Mutational analysis of a minibinder against ribonuclease VapC

The target is ribonuclease VapC from Actinomycetes.

Target sequence: MRQEQFLVDASALVRLTRDDTAIEMWGRQLTAGLLAVCPVTELEILYSARSPAHRDELRTLLREAFTGVLVPDRVWERAADVQAAMTDRGTHRSAGPVDLLVAACAELLDLTLLHYDADFDAVAVVTGQRTRWLAEPGSIA

Starting binder sequence: MSEIEEYIEKVIDEVEENPELFDYYLEFFKKVVKEEAEKIEDPEERELYEKEGNRIIFFRFAEYARRKRRRR

Backbone model:
């Protein structure tokens, strides 16, 4: 039986990098190589860098500790289709463009989306993709 | 912190062979980080050191495990 693999959204990734309770909950999966990061999320994380040195440290952390994946060719088309479907339901403002791209990446790669952001619940209503909260909502900052 | 990181590298093979030892070594290294943090006089720096040290332990385990898998 194949172990479940996750694509880590920025909302979960930030908490994994700064909160020892969060990383303790997921550290075995991280060590086992089951937590993936795509380039879209890497850009989001590196946006928070305070200096060139800090950026290099963050980039090294993401590249060395997490499993890297590429953005699938059809991610833009899928993200747009999902946005259109959310618009039909009146919920399209619940997920921004970056969230849609990350969710589409997870869906197209058949990875469970690991997050800490209720916006992905609204996306999953449309896509039916697997999502997982990093921890019970509200239980960590 | 470099001493803790070096030690993690030495035990990674054992942890990969015996995954139950992950929790054992994790608690051991967290204790060492706490002892190092207690030498810091400023409470704010002490807390930051301990939090950063605990996070580094997990990421070093992941890095060294990944390096071992790539070199095999």
């Amino acid at each position: 039986m194949r172990q479940e693999q996750f694509l880590v959204d920025a909302s979960a990734l930030v908490r994994l990098t700064r909160d020892d309770t969060a990383i303790e909950m997921w550290g075995r999966q991280l060590t086992a190589g089951l937590l993936a990061v795509c380039p879209v999320t890497e850009l989001e994380i590196l946006y928070s860098a305070r200096s060139p040195a800090h950026r290099d440290e963050l980039r090294t952390l993401l590249r060395e500790a997490f499993t890297g994946v590429l953005v699938p060719d059809r991610v833009w088309e899928r993200a747009a289709d999902v946005q259109a479907a959310m618009t039909d339901r009146g919920t399209h403002r619940s997920a921004g463009p970056v969230d849609l791209l990350v969710a589409a990446c997870a869906e197209l790669l058949d990875l469970t989306l690991l997050h800490y952001d209720a916006d992905f619940d609204a996306v999953a209503v449309v896509t039916g993709q697997r999502t997982r909260w990093l921890a019970e909502p509200g239980s960590i900052a | 912190m470099s001493e803790i990181e070096e030690y993690i590298e030495k035990v990674i093979d054992e942890v990969e062979e015996n995954p139950e030892l992950f929790d054992y070594y994790l608690e051991f290294f967290k204790k060492v980080v706490k002892e190092e943090a207690e030498k810091i006089e400023d409470p704010e720096e002490r807390e930051l050191y301990e939090k950063e040290g605990n996070r580094i332990i997990f990421f070093r385990f992941a890095e060294y495990a990944r390096r071992k898998r790539r070199r095999r």

All structures and changes in binding described here are computational predictions, not measurements.

1. The binder mutations Pro43Glu, Phe59Lys, Ala62Val and Glu63Leu, all in helix 3, are computed to be unfavorable. Neither the starting design nor this variant adopts a well-defined position on the target, so contacts cannot explain the difference. The starting design remains the current lead.

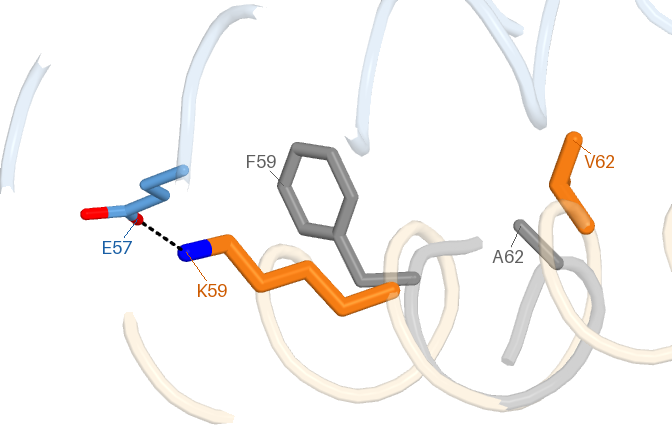
Phe59Lys and Ala62Val near target Glu57, with the old binder superposed on the new pose; old side chains are gray, new ones orange and target residues blue. Throughout, dashed lines are the polar contacts of just the one model drawn; a bond that most other predictions lack is treated as absent in the text.

2. Phe58His, alone in helix 3, is predicted to be strongly beneficial. The binder now docks in a defined way, with His58 lying against target Ile23 and Glu24 and hydrogen-bonding to the latter. A compact polar ring plausibly suits this mixed hydrophobic and acidic surface better than phenylalanine does. This variant becomes the current lead.

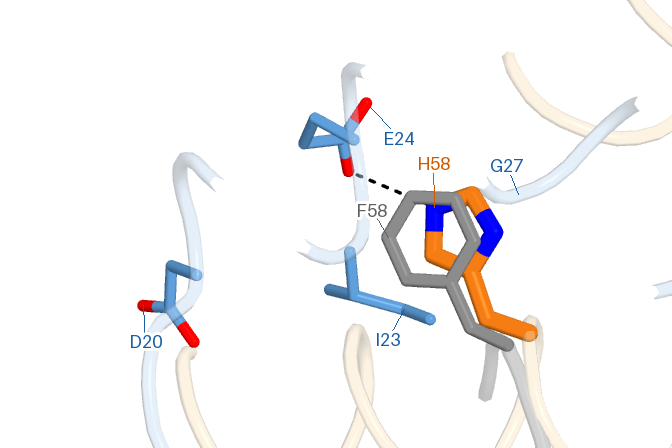
Phe58His beside target Asp20, Ile23, Glu24 and Gly27.

3. With Val32Gln, Lys51Arg and Glu63Met, the design ranks much lower, and the lead is unchanged. In the lead, binder Lys51 touches target Asp20 and binder Glu63 touches target Glu64, but the variant has no reliable pose. Val32 makes no consistent target contact, so any harm from glutamine there may arise within the binder, perhaps through poorer helix packing.

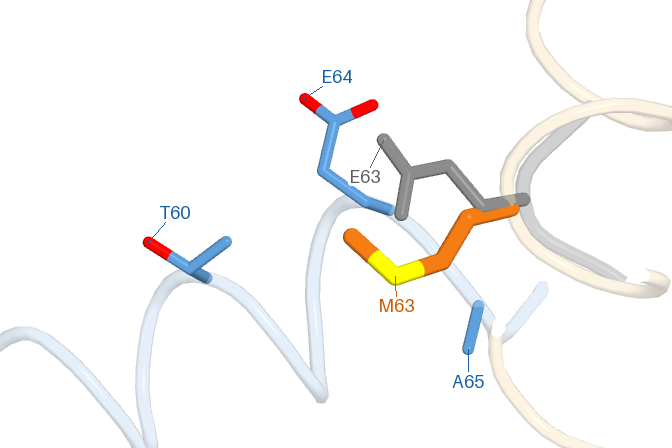
Glu63Met near target Thr60, Glu64 and Ala65.

4. Phe61Thr, Ala62Ser and Arg67Ala are together expected to hurt considerably and are discarded. In the lead, Phe61 rests on target Thr31, Ala62 fits against target Leu30 and Ala65, and Arg67 forms a salt bridge with target Glu64. The variant gives up an aromatic ring and a charge pair while adding a hydroxyl at a nonpolar contact, any of which could explain why its docking becomes uncertain.

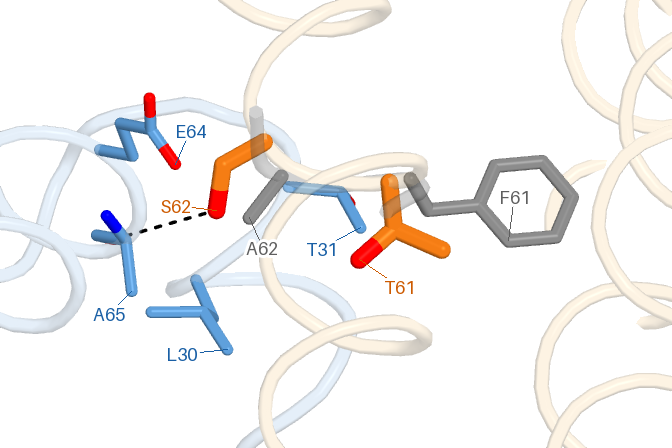
Ala62Ser and Phe61Thr with target Leu30, Thr31, Glu64 and Ala65.

5. The variant carrying Lys51Arg, Phe59Met, Glu63Gln and Arg66Lys comes out behind in the prediction and is not kept. Arg51 preserves the contact with target Asp20, Gln63 adds a hydrogen bond to target Glu64, and Lys66 bonds to the backbone of target Arg63 as well as Phe66. Like the phenylalanine it replaces, Met59 touches target Ile23, Leu30 and Leu61, but it trades target Phe66 for Thr17. A flexible chain may fill this hydrophobic patch less well than a ring, although that change is not isolated.

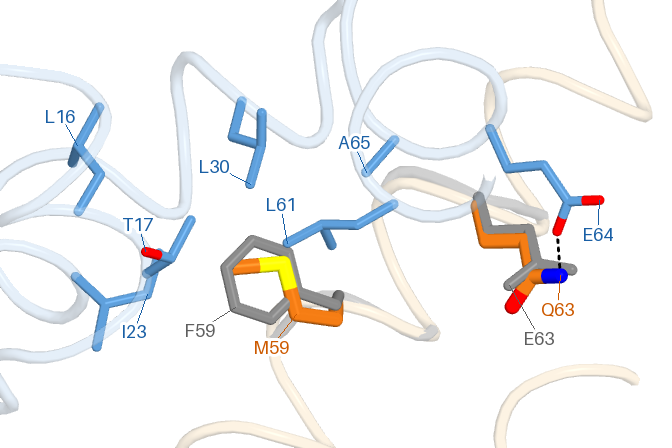
Phe59Met and Glu63Gln among target Thr17, Ile23, Leu30, Leu61 and Glu64.

6. Phe22Tyr, Arg55Ile and Glu63Met are computed to be favorable, and all pass into the current lead. The tyrosine in helix 2 retains contact with target Arg28 and Thr31 and gains a hydrogen bond to the backbone of target Gly27. Whereas Arg55 only grazes target Thr17, Ile55 nestles against Thr17, Arg18, Asp19, Asp20 and Ile23. Met63 touches target Glu64 and Ala65 and removes a negative charge from beside that glutamate.

Elsewhere, binder Phe59 extends to target Leu16 and Ala65, binder Phe61 and Ala65 draw away from target Thr31, and binder Glu27 comes close to the like-charged target Glu24. The improved packing probably outweighs these costs, but no single mutation can be credited.

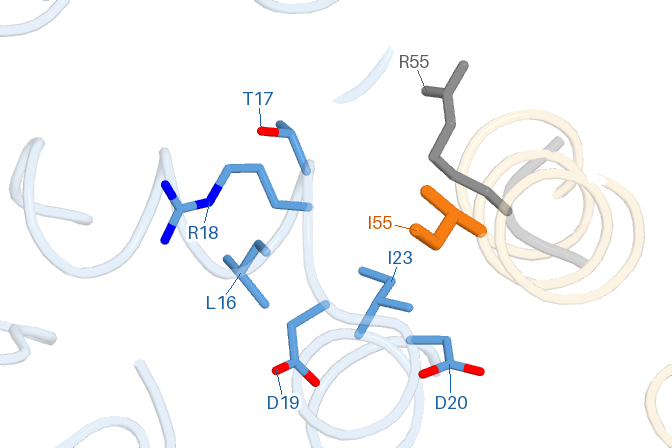
Arg55Ile beside target Thr17, Arg18, Asp19, Asp20 and Ile23.

7. Phe59Asp, Ala62Ile, Ala65Lys and Arg66Gln are predicted to be strongly deleterious, and the lead stands. No dependable pose remains. Aspartate puts a charge where Phe59 meets the target's leucines, Ile23 and Phe66, which is likely to be costly. Isoleucine may also crowd the site where Ala62 approaches closely enough for its backbone to hydrogen-bond with target Thr31.

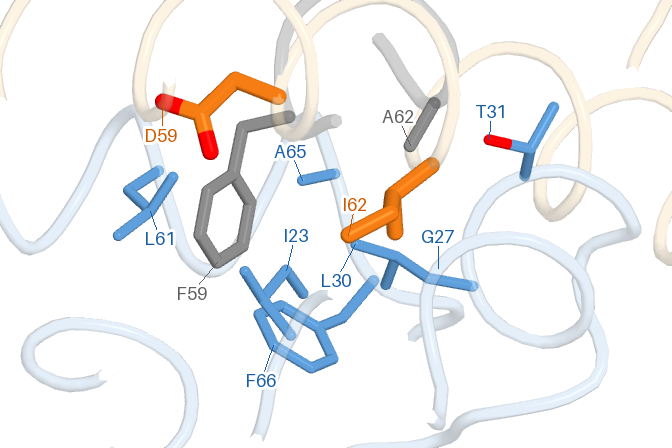
Phe59Asp and Ala62Ile, superposed on the earlier pose, with target Ile23, Leu30, Thr31, Leu61, Ala65 and Phe66.

8. Combining Tyr22Phe, Ile55Arg, His58Gln and Met63Glu ranks far lower, and the variant, which lacks a defined binding mode, is dropped. These mutations undo variant 6, so the sequence differs from the well-docked variant 2 only in having glutamine at position 58. Hydrogen-bonding ability alone therefore seems insufficient beside target Ile23 and Glu24, and the shape of the histidine ring probably matters too.

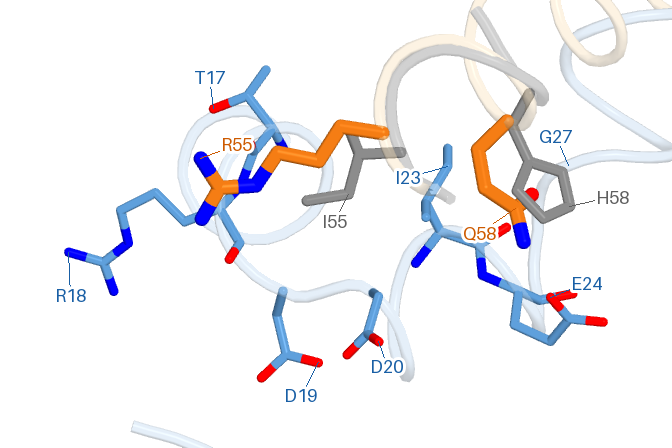
Ile55Arg and His58Gln, superposed on the earlier pose, with target Thr17, Asp20, Ile23 and Glu24.

9. Tyr7Gln, Lys51Arg and Arg66Lys leave the design far behind in the prediction and are not adopted. Arg51 loses the contact with target Asp20 and only brushes Arg18. Lys66 keeps the hydrogen bond to the backbone of target Phe66, but not the packing that arginine makes with that residue and Glu64. Position 7, in helix 1, has no persistent target contact, though removing its ring could loosen the binder's fold.

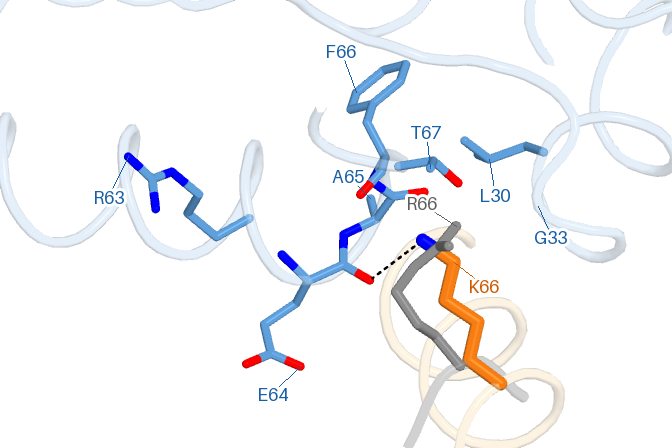
Arg66Lys near target Arg63, Glu64, Ala65 and Phe66.

10. Tyr22Gln, Lys51Asn, Ile55Phe and Ala62Arg are expected to hurt substantially, so the lead is retained. The variant cannot be placed on the target with confidence. It removes the ring lying on target Arg28 and Thr31 and the positive charge beside target Asp20. It also enlarges the closely fitted side chains at positions 55 and 62, making steric crowding a plausible contributor.

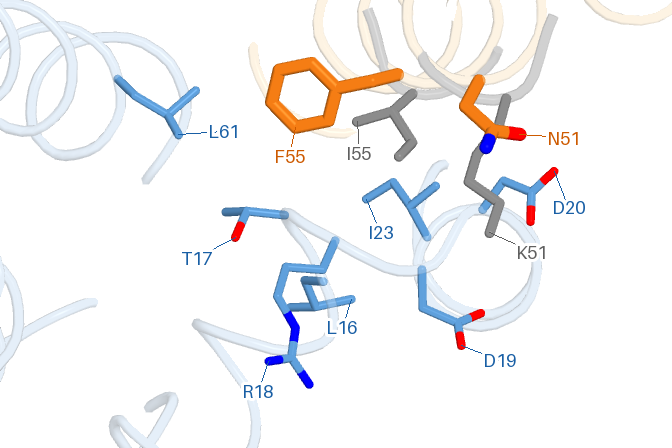
Ile55Phe and Lys51Asn, superposed on the earlier pose, with target Thr17, Arg18, Asp19, Asp20 and Ile23.

11. Arg66Met, Arg69Thr and Arg70Glu, near the binder's C terminus, are computed to be highly unfavorable and are set aside. In the lead, Arg66 and Arg69 hydrogen-bond to the backbone of target Phe66 and Thr31, respectively, while Arg70 hardly reaches target Arg63. Methionine cannot donate such a bond and threonine is probably too short, which may be why the pose is no longer well determined.

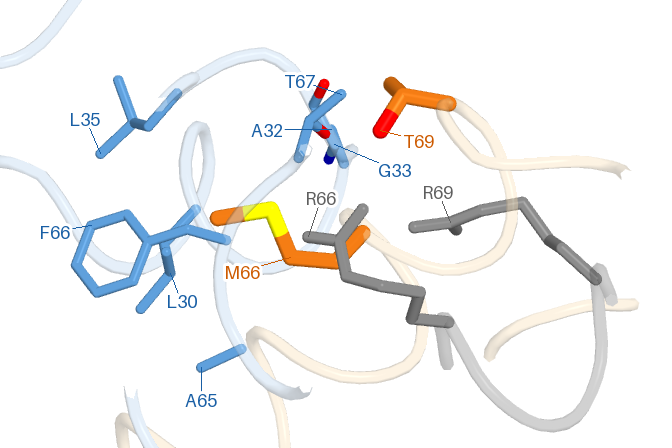
Arg66Met and Arg69Thr, superposed on the earlier pose, with target Leu30, Ala32, Gly33, Phe66 and Thr67.

12. Pro19Leu, Arg66Glu and Arg69Phe rank much lower, leaving the lead as it is. Docking is again unresolved. Pro19 has no stable target contact in the lead, but the same hydrogen-bond donors are removed as in variant 11, and binder Glu66 would bring a negative charge toward target Glu64. Both variants suggest a preference for long, basic side chains here.

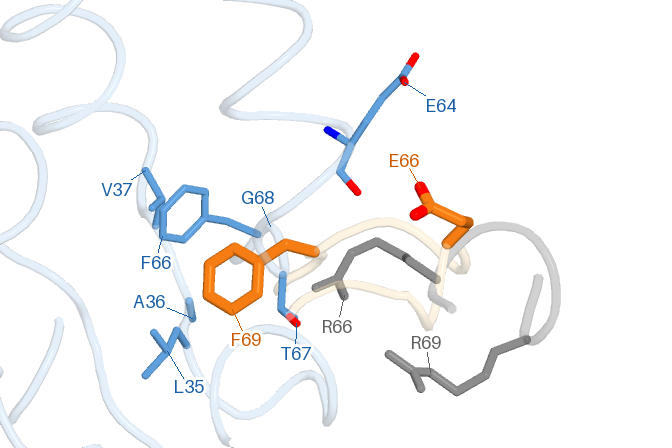
Arg66Glu and Arg69Phe, superposed on the earlier pose, with target Glu64, Phe66, Thr67 and Gly68.

13. Ser2Glu, Glu16Ile and Arg66Lys are predicted to be beneficial, and this variant becomes the current lead. Lys66 gives up arginine's packing against target Phe66, but stays in contact with Glu64 and hydrogen-bonds to the backbone of both Arg63 and Phe66. Positions 2 and 16, in helix 1, make no sustained target contact. Because Arg66Lys also appears in the lower-ranked variants 5 and 9, the gain cannot be assigned to lysine alone.

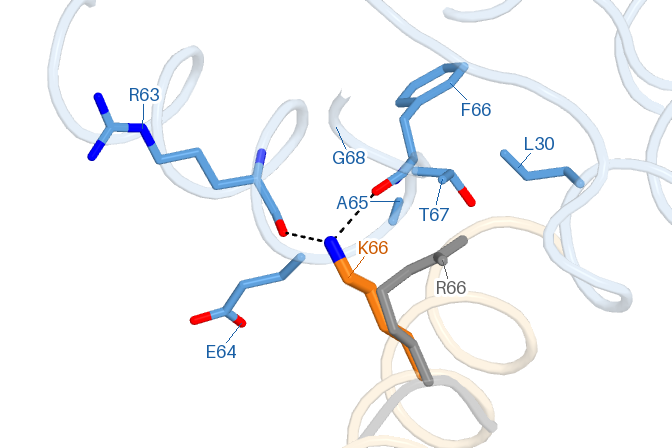
Arg66Lys with target Arg63, Glu64, Ala65 and Phe66.

14. With Glu9Lys, Ile12Val, Glu36Leu and Lys51Arg, the design comes out ahead in the prediction and takes over as the current lead. Only position 51 consistently touches the target, with arginine meeting Asp20 as lysine does. Binder Tyr22 now rests on target Gly27 and binder Leu26 on target Glu24, while His58 loses its hydrogen bond to Glu24, so that bond appears dispensable. The contacts offer no clear explanation for the gain.

The lead now includes Lys51Arg, Glu63Met and Arg66Lys. This casts suspicion on the other mutations in variants 3, 5 and 9, although the backgrounds differ.

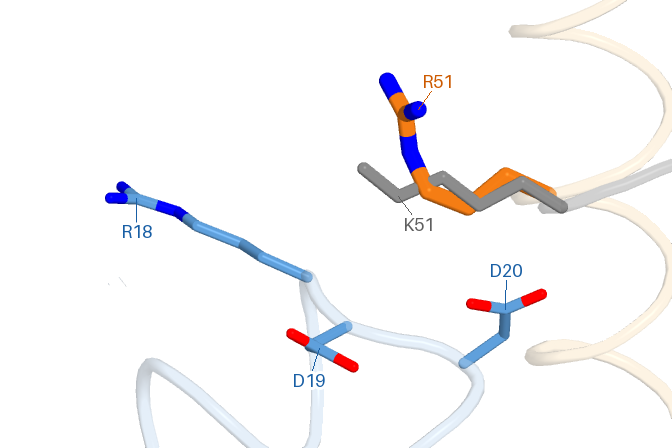
Lys51Arg beside target Arg18, Asp19 and Asp20.

15. Leu26Tyr, Lys30Asn, Ile55Lys and Lys66Asp are expected to hurt markedly and are not carried forward. The variant has no trustworthy pose. At target Glu24, it replaces the leucine contact with a bulkier ring and removes the salt bridge from Lys30. It also substitutes a charged chain for the well-packed Ile55 and puts an acid near target Glu64 and the backbone carbonyls that Lys66 engages.

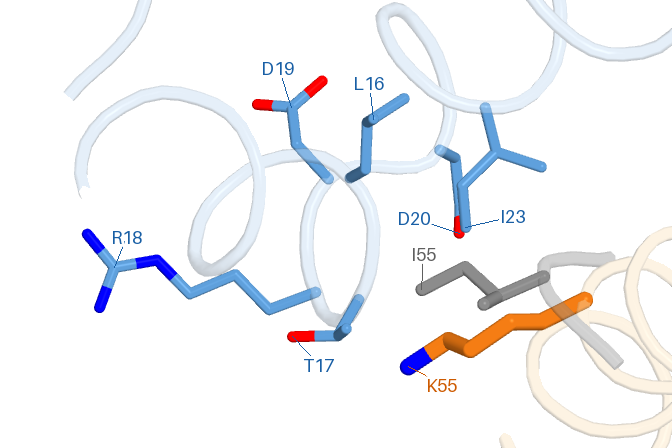
Ile55Lys with target Thr17, Arg18, Asp19, Asp20 and Ile23.

16. Glu17Asp, Lys39Glu and Tyr64Phe are computed to be strongly unfavorable, and the lead is unchanged. None of these binder positions steadily touches the target in the lead, so contacts do not account for the loss of a defined pose. An indirect effect on the binder's helices is possible.

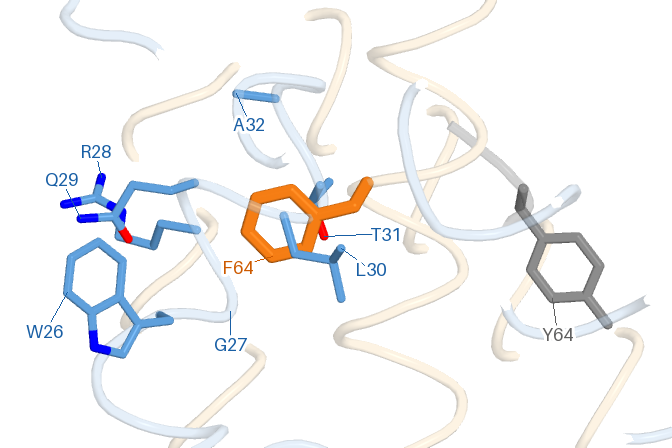
Tyr64Phe, superposed on the earlier pose, with target Trp26, Gly27, Arg28 and Thr31.

Variant 14 is the best design overall. It ranks far higher than the starting design, and its interface is predicted with confidence. It carries Ser2Glu, Glu9Lys, Ile12Val, Glu16Ile, Phe22Tyr, Glu36Leu, Lys51Arg, Arg55Ile, Phe58His, Glu63Met and Arg66Lys.

Final binder sequence: MEEIEEYIKKVVDEVIENPELYDYYLEFFKKVVKELAEKIEDPEERELYEREGNIIIHFRFAMYAKRKRRRR

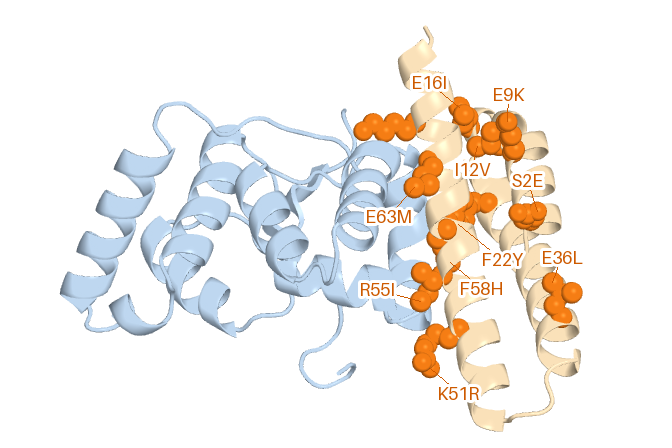
The final complex, with the target in pale blue, the binder in pale orange and side chains that differ from the start as orange spheres.

For this target, the predictions favor a largely hydrophobic center on binder helix 3. Phe59 covers target Leu16, Thr17, Ile23, Leu30, Leu61, Ala65 and Phe66, flanked by a branched aliphatic residue at 55, a small alanine at 62 and a nonpolar methionine at 63. Histidine at 58, against target Ile23 and Glu24, is the best-supported individual choice. From helix 2, Tyr22 lies over target Gly27, Arg28 and Thr31, and Leu26 meets Glu24.

Around this center, the predictions favor basic side chains: position 30 paired with target Glu24, 51 beside Asp20, 67 paired with Glu64, and 66 and 69 donating hydrogen bonds to the target backbone. They disfavor charge at 55 or 59, larger or polar residues at 62, acids at 66, and phenylalanine or glutamine at 58. Most of these preferences are inferred from combined mutations, and even conservative changes away from the interface can accompany a large predicted loss.